# Nanobody variants against a PqqA binding protein

Target, the PqqA binding protein from Piscirickettsiaceae: MSIQATSVPQLSPTYRLQWEEAQNMFVLLYPEGLIELNQSSAEILQVCDGKNNVTDIVSALEKKFDTTGLENDINNFLNTALGNGWITQSA

Starting nanobody (VHH): EVQLVESGGRLVRTGGSLRLSCAASGFTSSNYIAGWFRQAPGKEREVVAAILSSGGRTWHADSVKGRFTISRDNAKNTVYLQMNSLKPEDTAVYYCAAAEGGKGGIILFTYWGQGTQVTVSS

Here is the predicted structure of the unmutated complex.
């Protein structure tokens, strides 16, 4: 099922974000490995809290970075994360 | 056939030190990614440390940073975990693991040892 504007994404229960000071990046940890994240991916995952729908997430990040037009990039990332099992969603 | 064999797990007291070894065999080159995982009773397995490239870059979980150090000796094809300032919460089965590479930053460890028990007592 693909991400919708009303979807409420949440980091999957066995996944954890950790800030790595030495490399100035977040790492996503899971029981069989780890994923090195770029800055935009990490910013999106930090707001996947099971409380904000996608519309809320887009608005919050556009406000945080004083910009517009993030919808497609955020939707593309969220669909990739869902397909990889990094997040779950509710409607 | 890839094999990973851990050794060195034992009972130690709080504050003590221990070095785990992992003998690796069957890889066609030394460019594999290596890591240490642990699983405490009733808990999910977690990554403790990794060497993310053949020569180099290391990562350590926040819970062990400053206390544990992963390293490797390519001549001996052996991976180590130096464990200092041990705490009772470090008690777990420790697993050596390896990956032949990552895709797009994703590192999936597909080769696993059988584990070595570390027990930290007060």

The structures and binding outcomes described here all come from computational prediction, not measurement. Residues are numbered sequentially along each chain, not by an antibody scheme.

The site centres on the target's strands. The binder's CDR3 pairs backbone to backbone with the target stretch from Glu32 to Glu36, while CDR2 meets target Gln18, Glu20, Gln23, Leu29, Leu34 and Glu36. Binder framework residues also reach the target's Pro31 loop and Gln18 strand.

## 1. R57Y

Binder Arg57, in CDR2, rests against target Gln23 and forms a salt bridge with Glu36. With R57Y, the predicted grip on the target loosens greatly. No reliable pose emerges, so the loss of the charge pair is only a plausible cause. The starting design remains the running best.

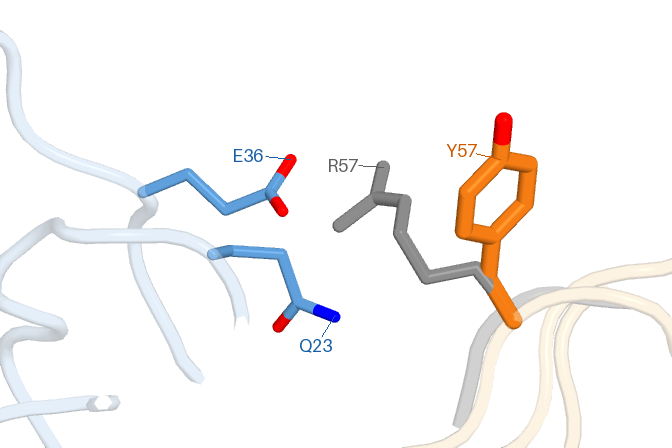
R57Y laid onto the earlier pose, with the old side chain gray, the new one orange, and target Gln23 and Glu36 blue. Dashes in these pictures mark polar contacts in a single prediction; the description keeps to bonds found in a majority of the models.

## 2. L108K

Binder Leu108, in CDR3, lies against target Tyr30 and Glu32. For variant L108K, predicted affinity increases. Lysine keeps only the Glu32 contact. A positive side chain probably suits this acidic neighbour, although no salt bridge is modelled. L108K is carried forward.

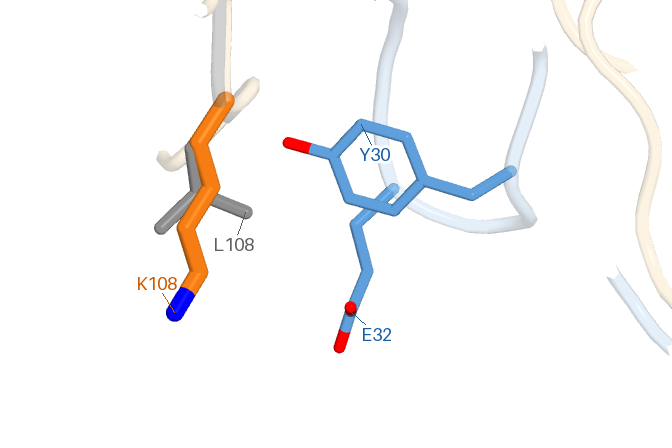
L108K beside target Tyr30 and Glu32.

## 3. G102F

Binder Gly102, in CDR3, has no persistent contact with the target. Should G102F be made, recognition is expected to deteriorate. Phenylalanine finds no lasting partner either, so the contacts do not explain the decline.

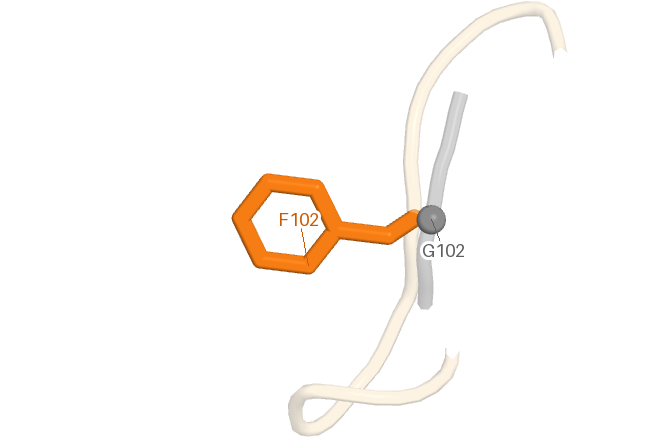
G102F, with no target residue near enough to draw.

## 4. A50W

Binder Ala50, in CDR2, just grazes target Leu34. Carrying A50W, the modelled complex appears far less stable than the running best. The binder can no longer be placed reliably, possibly because an indole ring needs far more room than a methyl group.

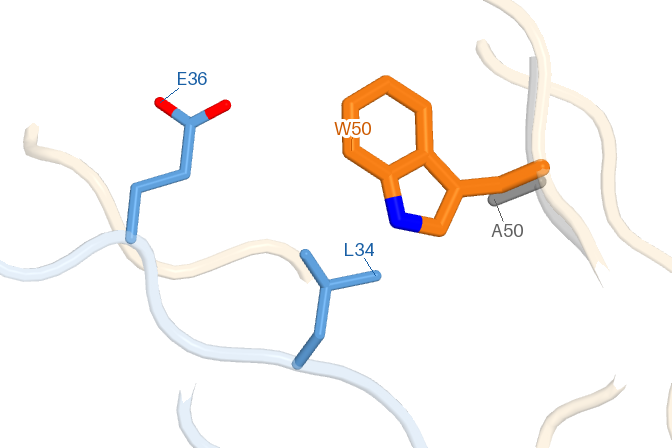
A50W near target Leu34 and Glu36.

## 5. I107Q

Binder Ile107, in CDR3, sits against target Leu34, and its backbone hydrogen-bonds to target Tyr30 and the Leu34 backbone. In the prediction, I107Q looks like a large step backward. The binding geometry becomes uncertain. A polar amide may be a poor cover for the hydrophobic leucine.

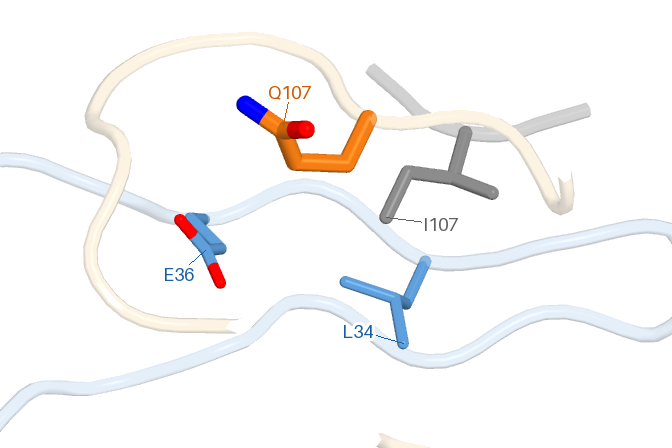
I107Q with target Leu34 and Glu36.

## 6. I107V

I107V shortens the same binder side chain over target Leu34 by one carbon. The predicted grip loosens. Valine keeps isoleucine's contacts, but binder Phe109 loses touch with target Leu34, suggesting that even a small trim disturbs the surrounding packing.

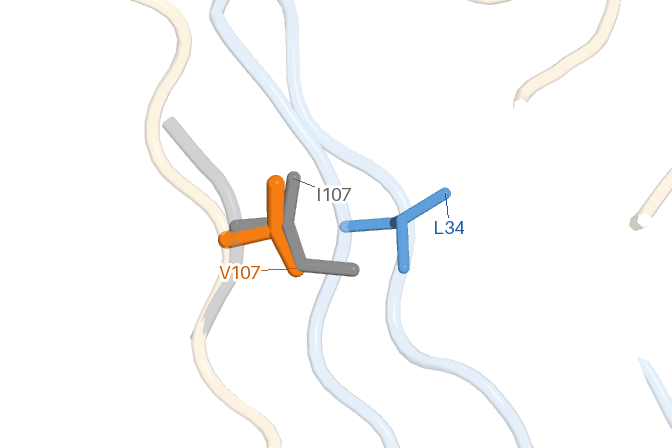
I107V beside target Leu34.

## 7. K108P

Binder Lys108 leans on target Glu32. For variant K108P, computed affinity falls far below the running best, and no dependable pose is found. Proline removes the charge and restricts the backbone, either of which could matter in this strand-pairing segment.

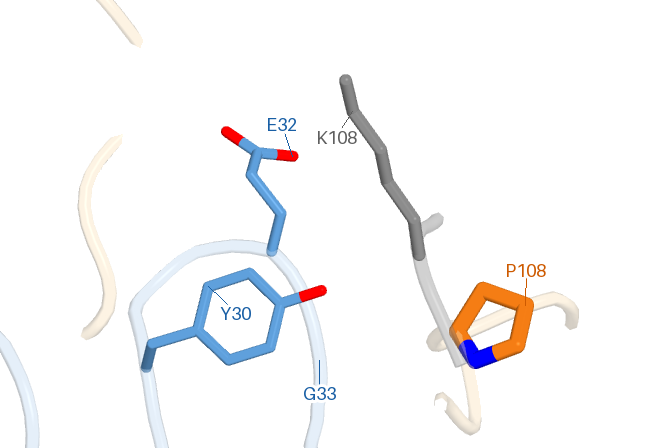
K108P with target Tyr30, Glu32 and Gly33.

## 8. R57H

Binder Arg57 spans target Gln23 and Glu36. Should R57H be made, recognition is predicted to worsen. Histidine touches Gln23 and hydrogen-bonds to it, but the Glu36 salt bridge is gone. The new bond apparently cannot replace the charge pair.

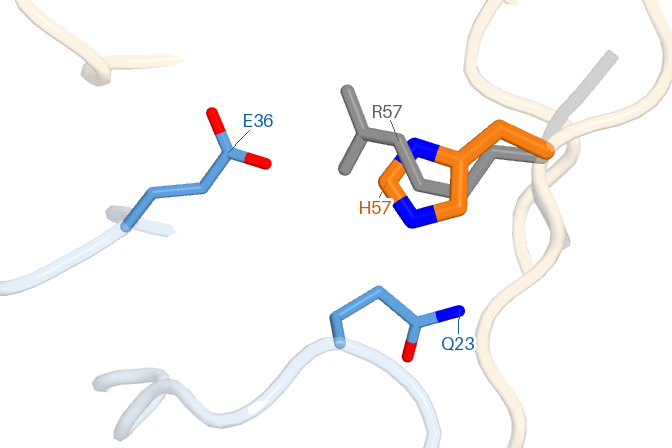
R57H with target Gln23 and Glu36.

## 9. R57N

R57N puts a short, neutral amide in place of the binder arginine that meets target Gln23 and Glu36. The modelled complex appears less stable than the running best. Asparagine only brushes Gln23. All three replacements here suggest a need for arginine's reach and charge.

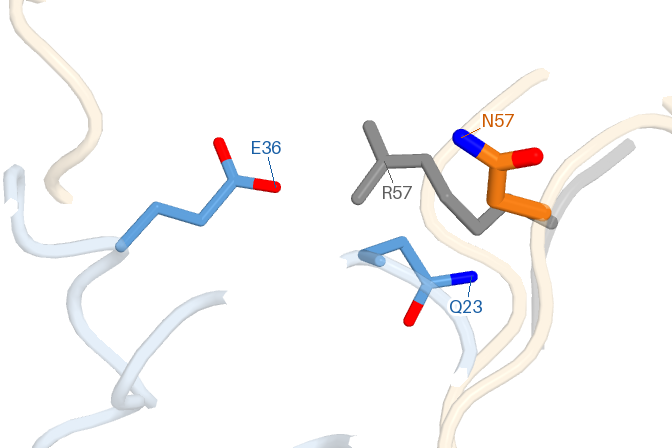
R57N near target Gln23 and Glu36.

## 10. G102R

G102R places a long, positive side chain at binder Gly102, which has no regular target partner. The mutant looks like an improvement in the prediction. Arginine forms a salt bridge with target Glu36. Since phenylalanine does harm here, the gain probably comes from charge pairing more than from bulk. The running best becomes G102R/L108K.

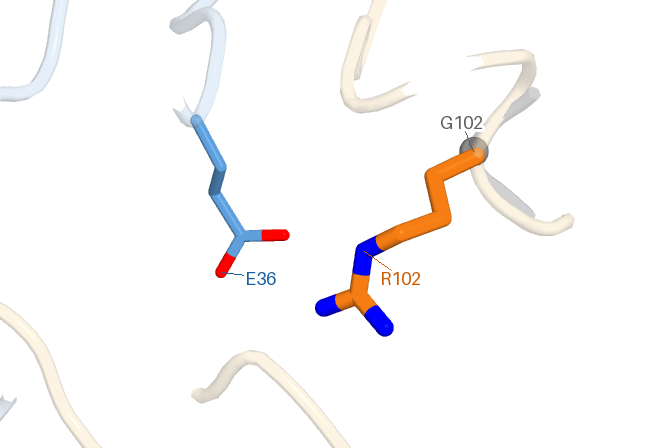
G102R with target Glu36.

## 11. F109E

Binder Phe109, in CDR3, covers target Glu32, Gly33 and Leu34 and shares a backbone hydrogen bond with Glu32. With F109E, the predicted grip weakens sharply. No trustworthy pose results. Likely causes are the loss of aromatic packing and a new negative charge beside target Glu32.

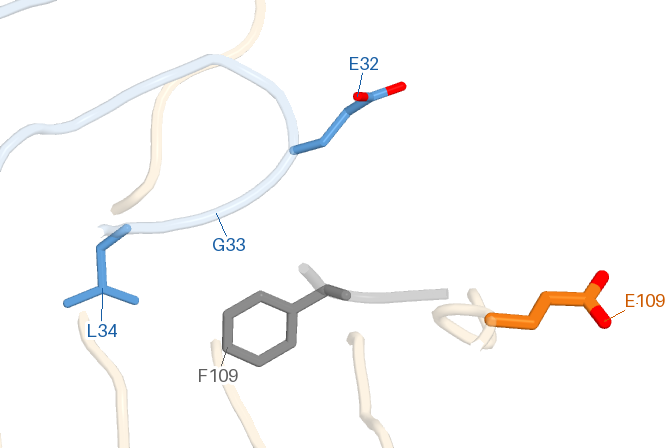
F109E laid onto the earlier pose, with target Glu32, Gly33 and Leu34.

## 12. K108L

Variant K108L returns binder Lys108, which contacts target Glu32, to its starting identity. Predicted affinity decreases relative to the running best. Leucine touches target Tyr30 instead, supporting the idea that lysine near Glu32 remains useful with binder Arg102 present.

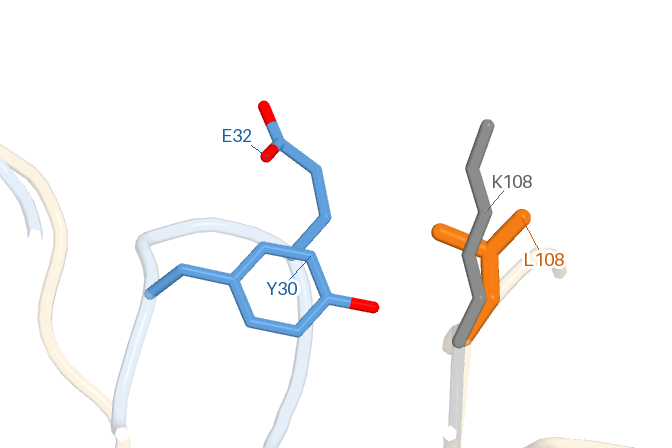
K108L beside target Tyr30 and Glu32.

## 13. W59I

Binder Trp59, in CDR2, spreads across target Gln18, Glu20, Leu29 and Leu34 and hydrogen-bonds to Glu20. Carrying W59I, the modelled complex appears more stable than the running best.

Isoleucine touches only Glu20 and Leu34, but contacts change elsewhere. The backbone of binder Thr58 now hydrogen-bonds to target Gln23, binder Lys65 bonds to the target Trp19 backbone, and binder Arg102 settles against target Glu36. Binder Asp62 loses its side-chain hydrogen bond to target Gln18. The smaller residue may let its neighbours seat more closely. W59I is carried forward.

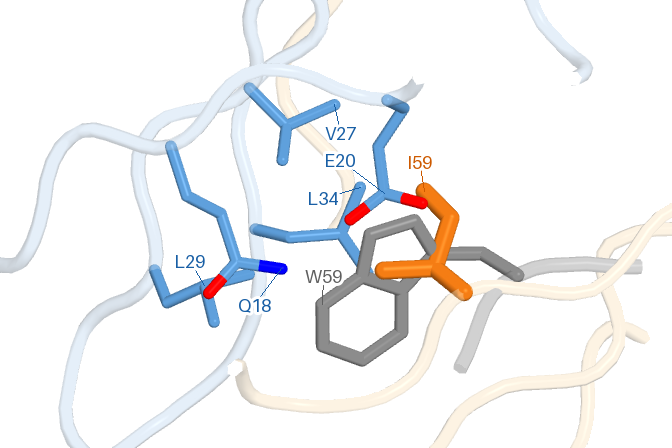
W59I among target Gln18, Glu20, Val27, Leu29 and Leu34.

## 14. I107R

I107R brings a charge to binder Ile107, whose partners are target Leu34 and Tyr30. In the prediction, the mutant looks like a step backward. Arginine keeps the Leu34 contacts and gains a salt bridge with target Glu36, but the Tyr30 bond disappears and binder Arg102 no longer packs against Glu36. The arginines may compete for one carboxylate.

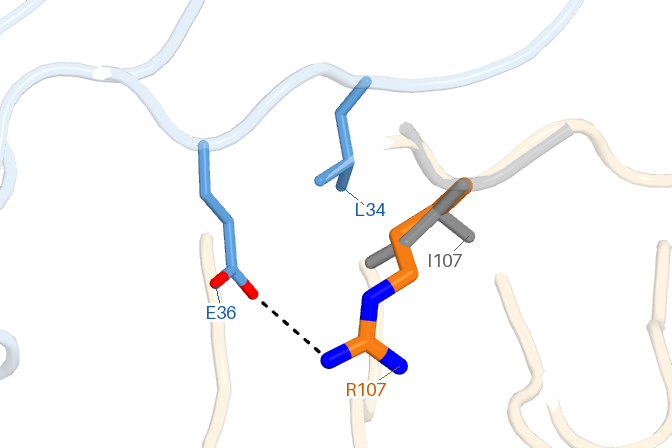
I107R with target Leu34 and Glu36.

## 15. L52W

Binder Leu52, in CDR2, makes only glancing contact with target Leu34 and Glu36. With L52W, the predicted grip stays about as it was. Tryptophan lies against Leu34, while binder Thr58 loses its bond to target Gln23 and binder Arg102 its packing against Glu36. Gains and losses may cancel, and the substitution is not kept.

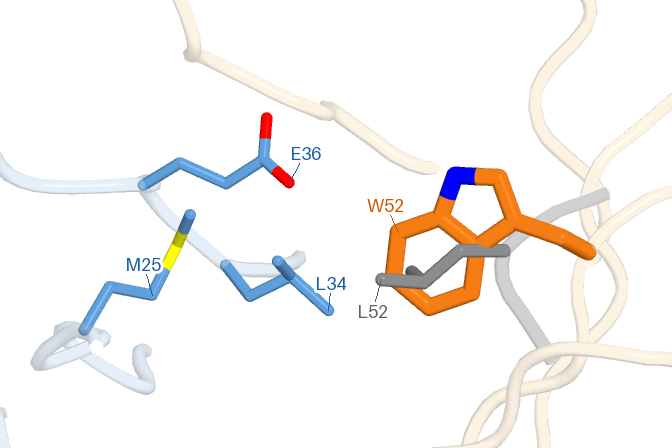
L52W near target Met25, Leu34 and Glu36.

## 16. I106N

Binder Ile106, in CDR3, nestles against target Ile35 and Trp86. For variant I106N, computed affinity roughly matches the running best. Asparagine keeps Ile35, leaves Trp86 and hydrogen-bonds to target Tyr30, which loses its bond to binder Ile107. At target Glu32, binder Trp112 takes over from Lys108. The exchange seems even, and Ile106 stays.

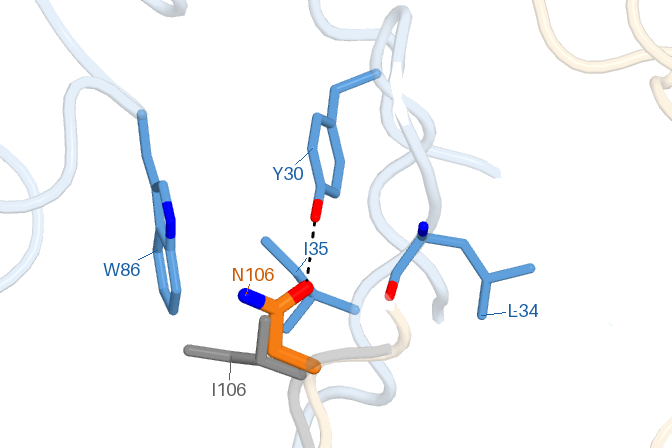
I106N with target Tyr30, Leu34, Ile35 and Trp86.

## 17. K108P

Binder Lys108 still touches target Glu32, now in a design carrying Ile59 and Arg102. Should K108P be made here, recognition is expected to deteriorate. Proline holds no steady contact. Binder Trp112 reaches Glu32, but the backbone hydrogen bonds from binder Ile107 to target Tyr30 and from binder Phe109 to Glu32 both vanish. Losses on either side suggest that proline distorts the segment.

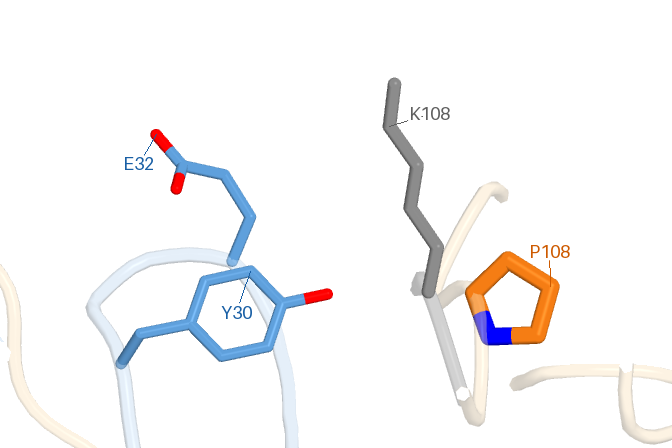
K108P beside target Tyr30 and Glu32.

## 18. I107W

I107W sets a large ring where binder Ile107 meets target Leu34. The modelled complex appears less stable than the running best. Tryptophan retains isoleucine's contacts and extends onto target Glu36, while binder Arg102 loses both its packing and its salt bridge there. The ring probably crowds out the arginine.

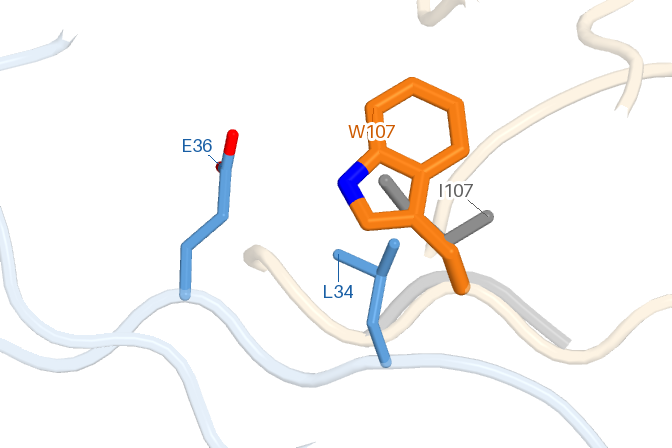
I107W with target Leu34 and Glu36.

## 19. I107L

I107L swaps binder Ile107, over target Leu34, for an isomer with different branching. The prediction makes it look like a setback. Leucine preserves the position's own contacts, yet binder Arg102 stops packing against target Glu36. That small difference is an incomplete explanation, but it hints that shape matters as well as hydrophobicity.

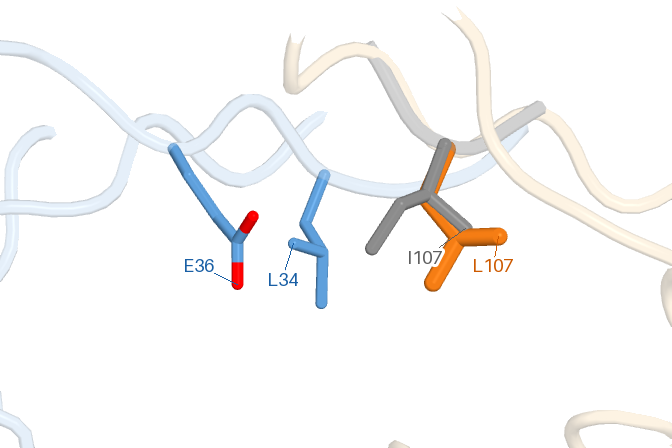
I107L near target Leu34 and Glu36.

## The overall best and what the target favors

The best design is W59I/G102R/L108K, predicted to bind far better than the start and modelled with a confident interface.

Its sequence: EVQLVESGGRLVRTGGSLRLSCAASGFTSSNYIAGWFRQAPGKEREVVAAILSSGGRTIHADSVKGRFTISRDNAKNTVYLQMNSLKPEDTAVYYCAAAEGRKGGIIKFTYWGQGTQVTVSS

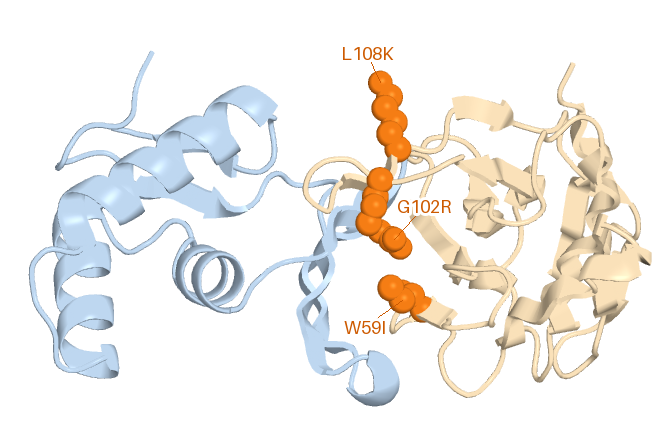
The whole final complex, with the target pale blue, the binder pale orange and the W59I/G102R/L108K side chains as orange spheres.

The predictions favor a CDR3 whose backbone pairs with target Glu36, Leu34 and Glu32 through binder Gly105, Ile107 and Phe109. Hydrophobic cover accompanies that pairing: isoleucine outranks every alternative tried at binder position 107, and phenylalanine far outranks glutamate at 109. The framework contacts remain untested.

Around this core, the models prefer long, positive side chains facing the target's acids, with binder Arg57 and Arg102 at target Glu36 and binder Lys108 beside target Glu32. In CDR2 they prefer alanine at 50 and isoleucine at 59 over tryptophan. Binder positions 52 and 106 each tolerate the one substitution tried.

The predictions argue against proline at binder position 108, an acid at 109, bulk at 50, loss of arginine at 57, and polar or reshaped side chains at 107. A new contact tends to bring no predicted gain when it displaces a neighbour from target Glu36.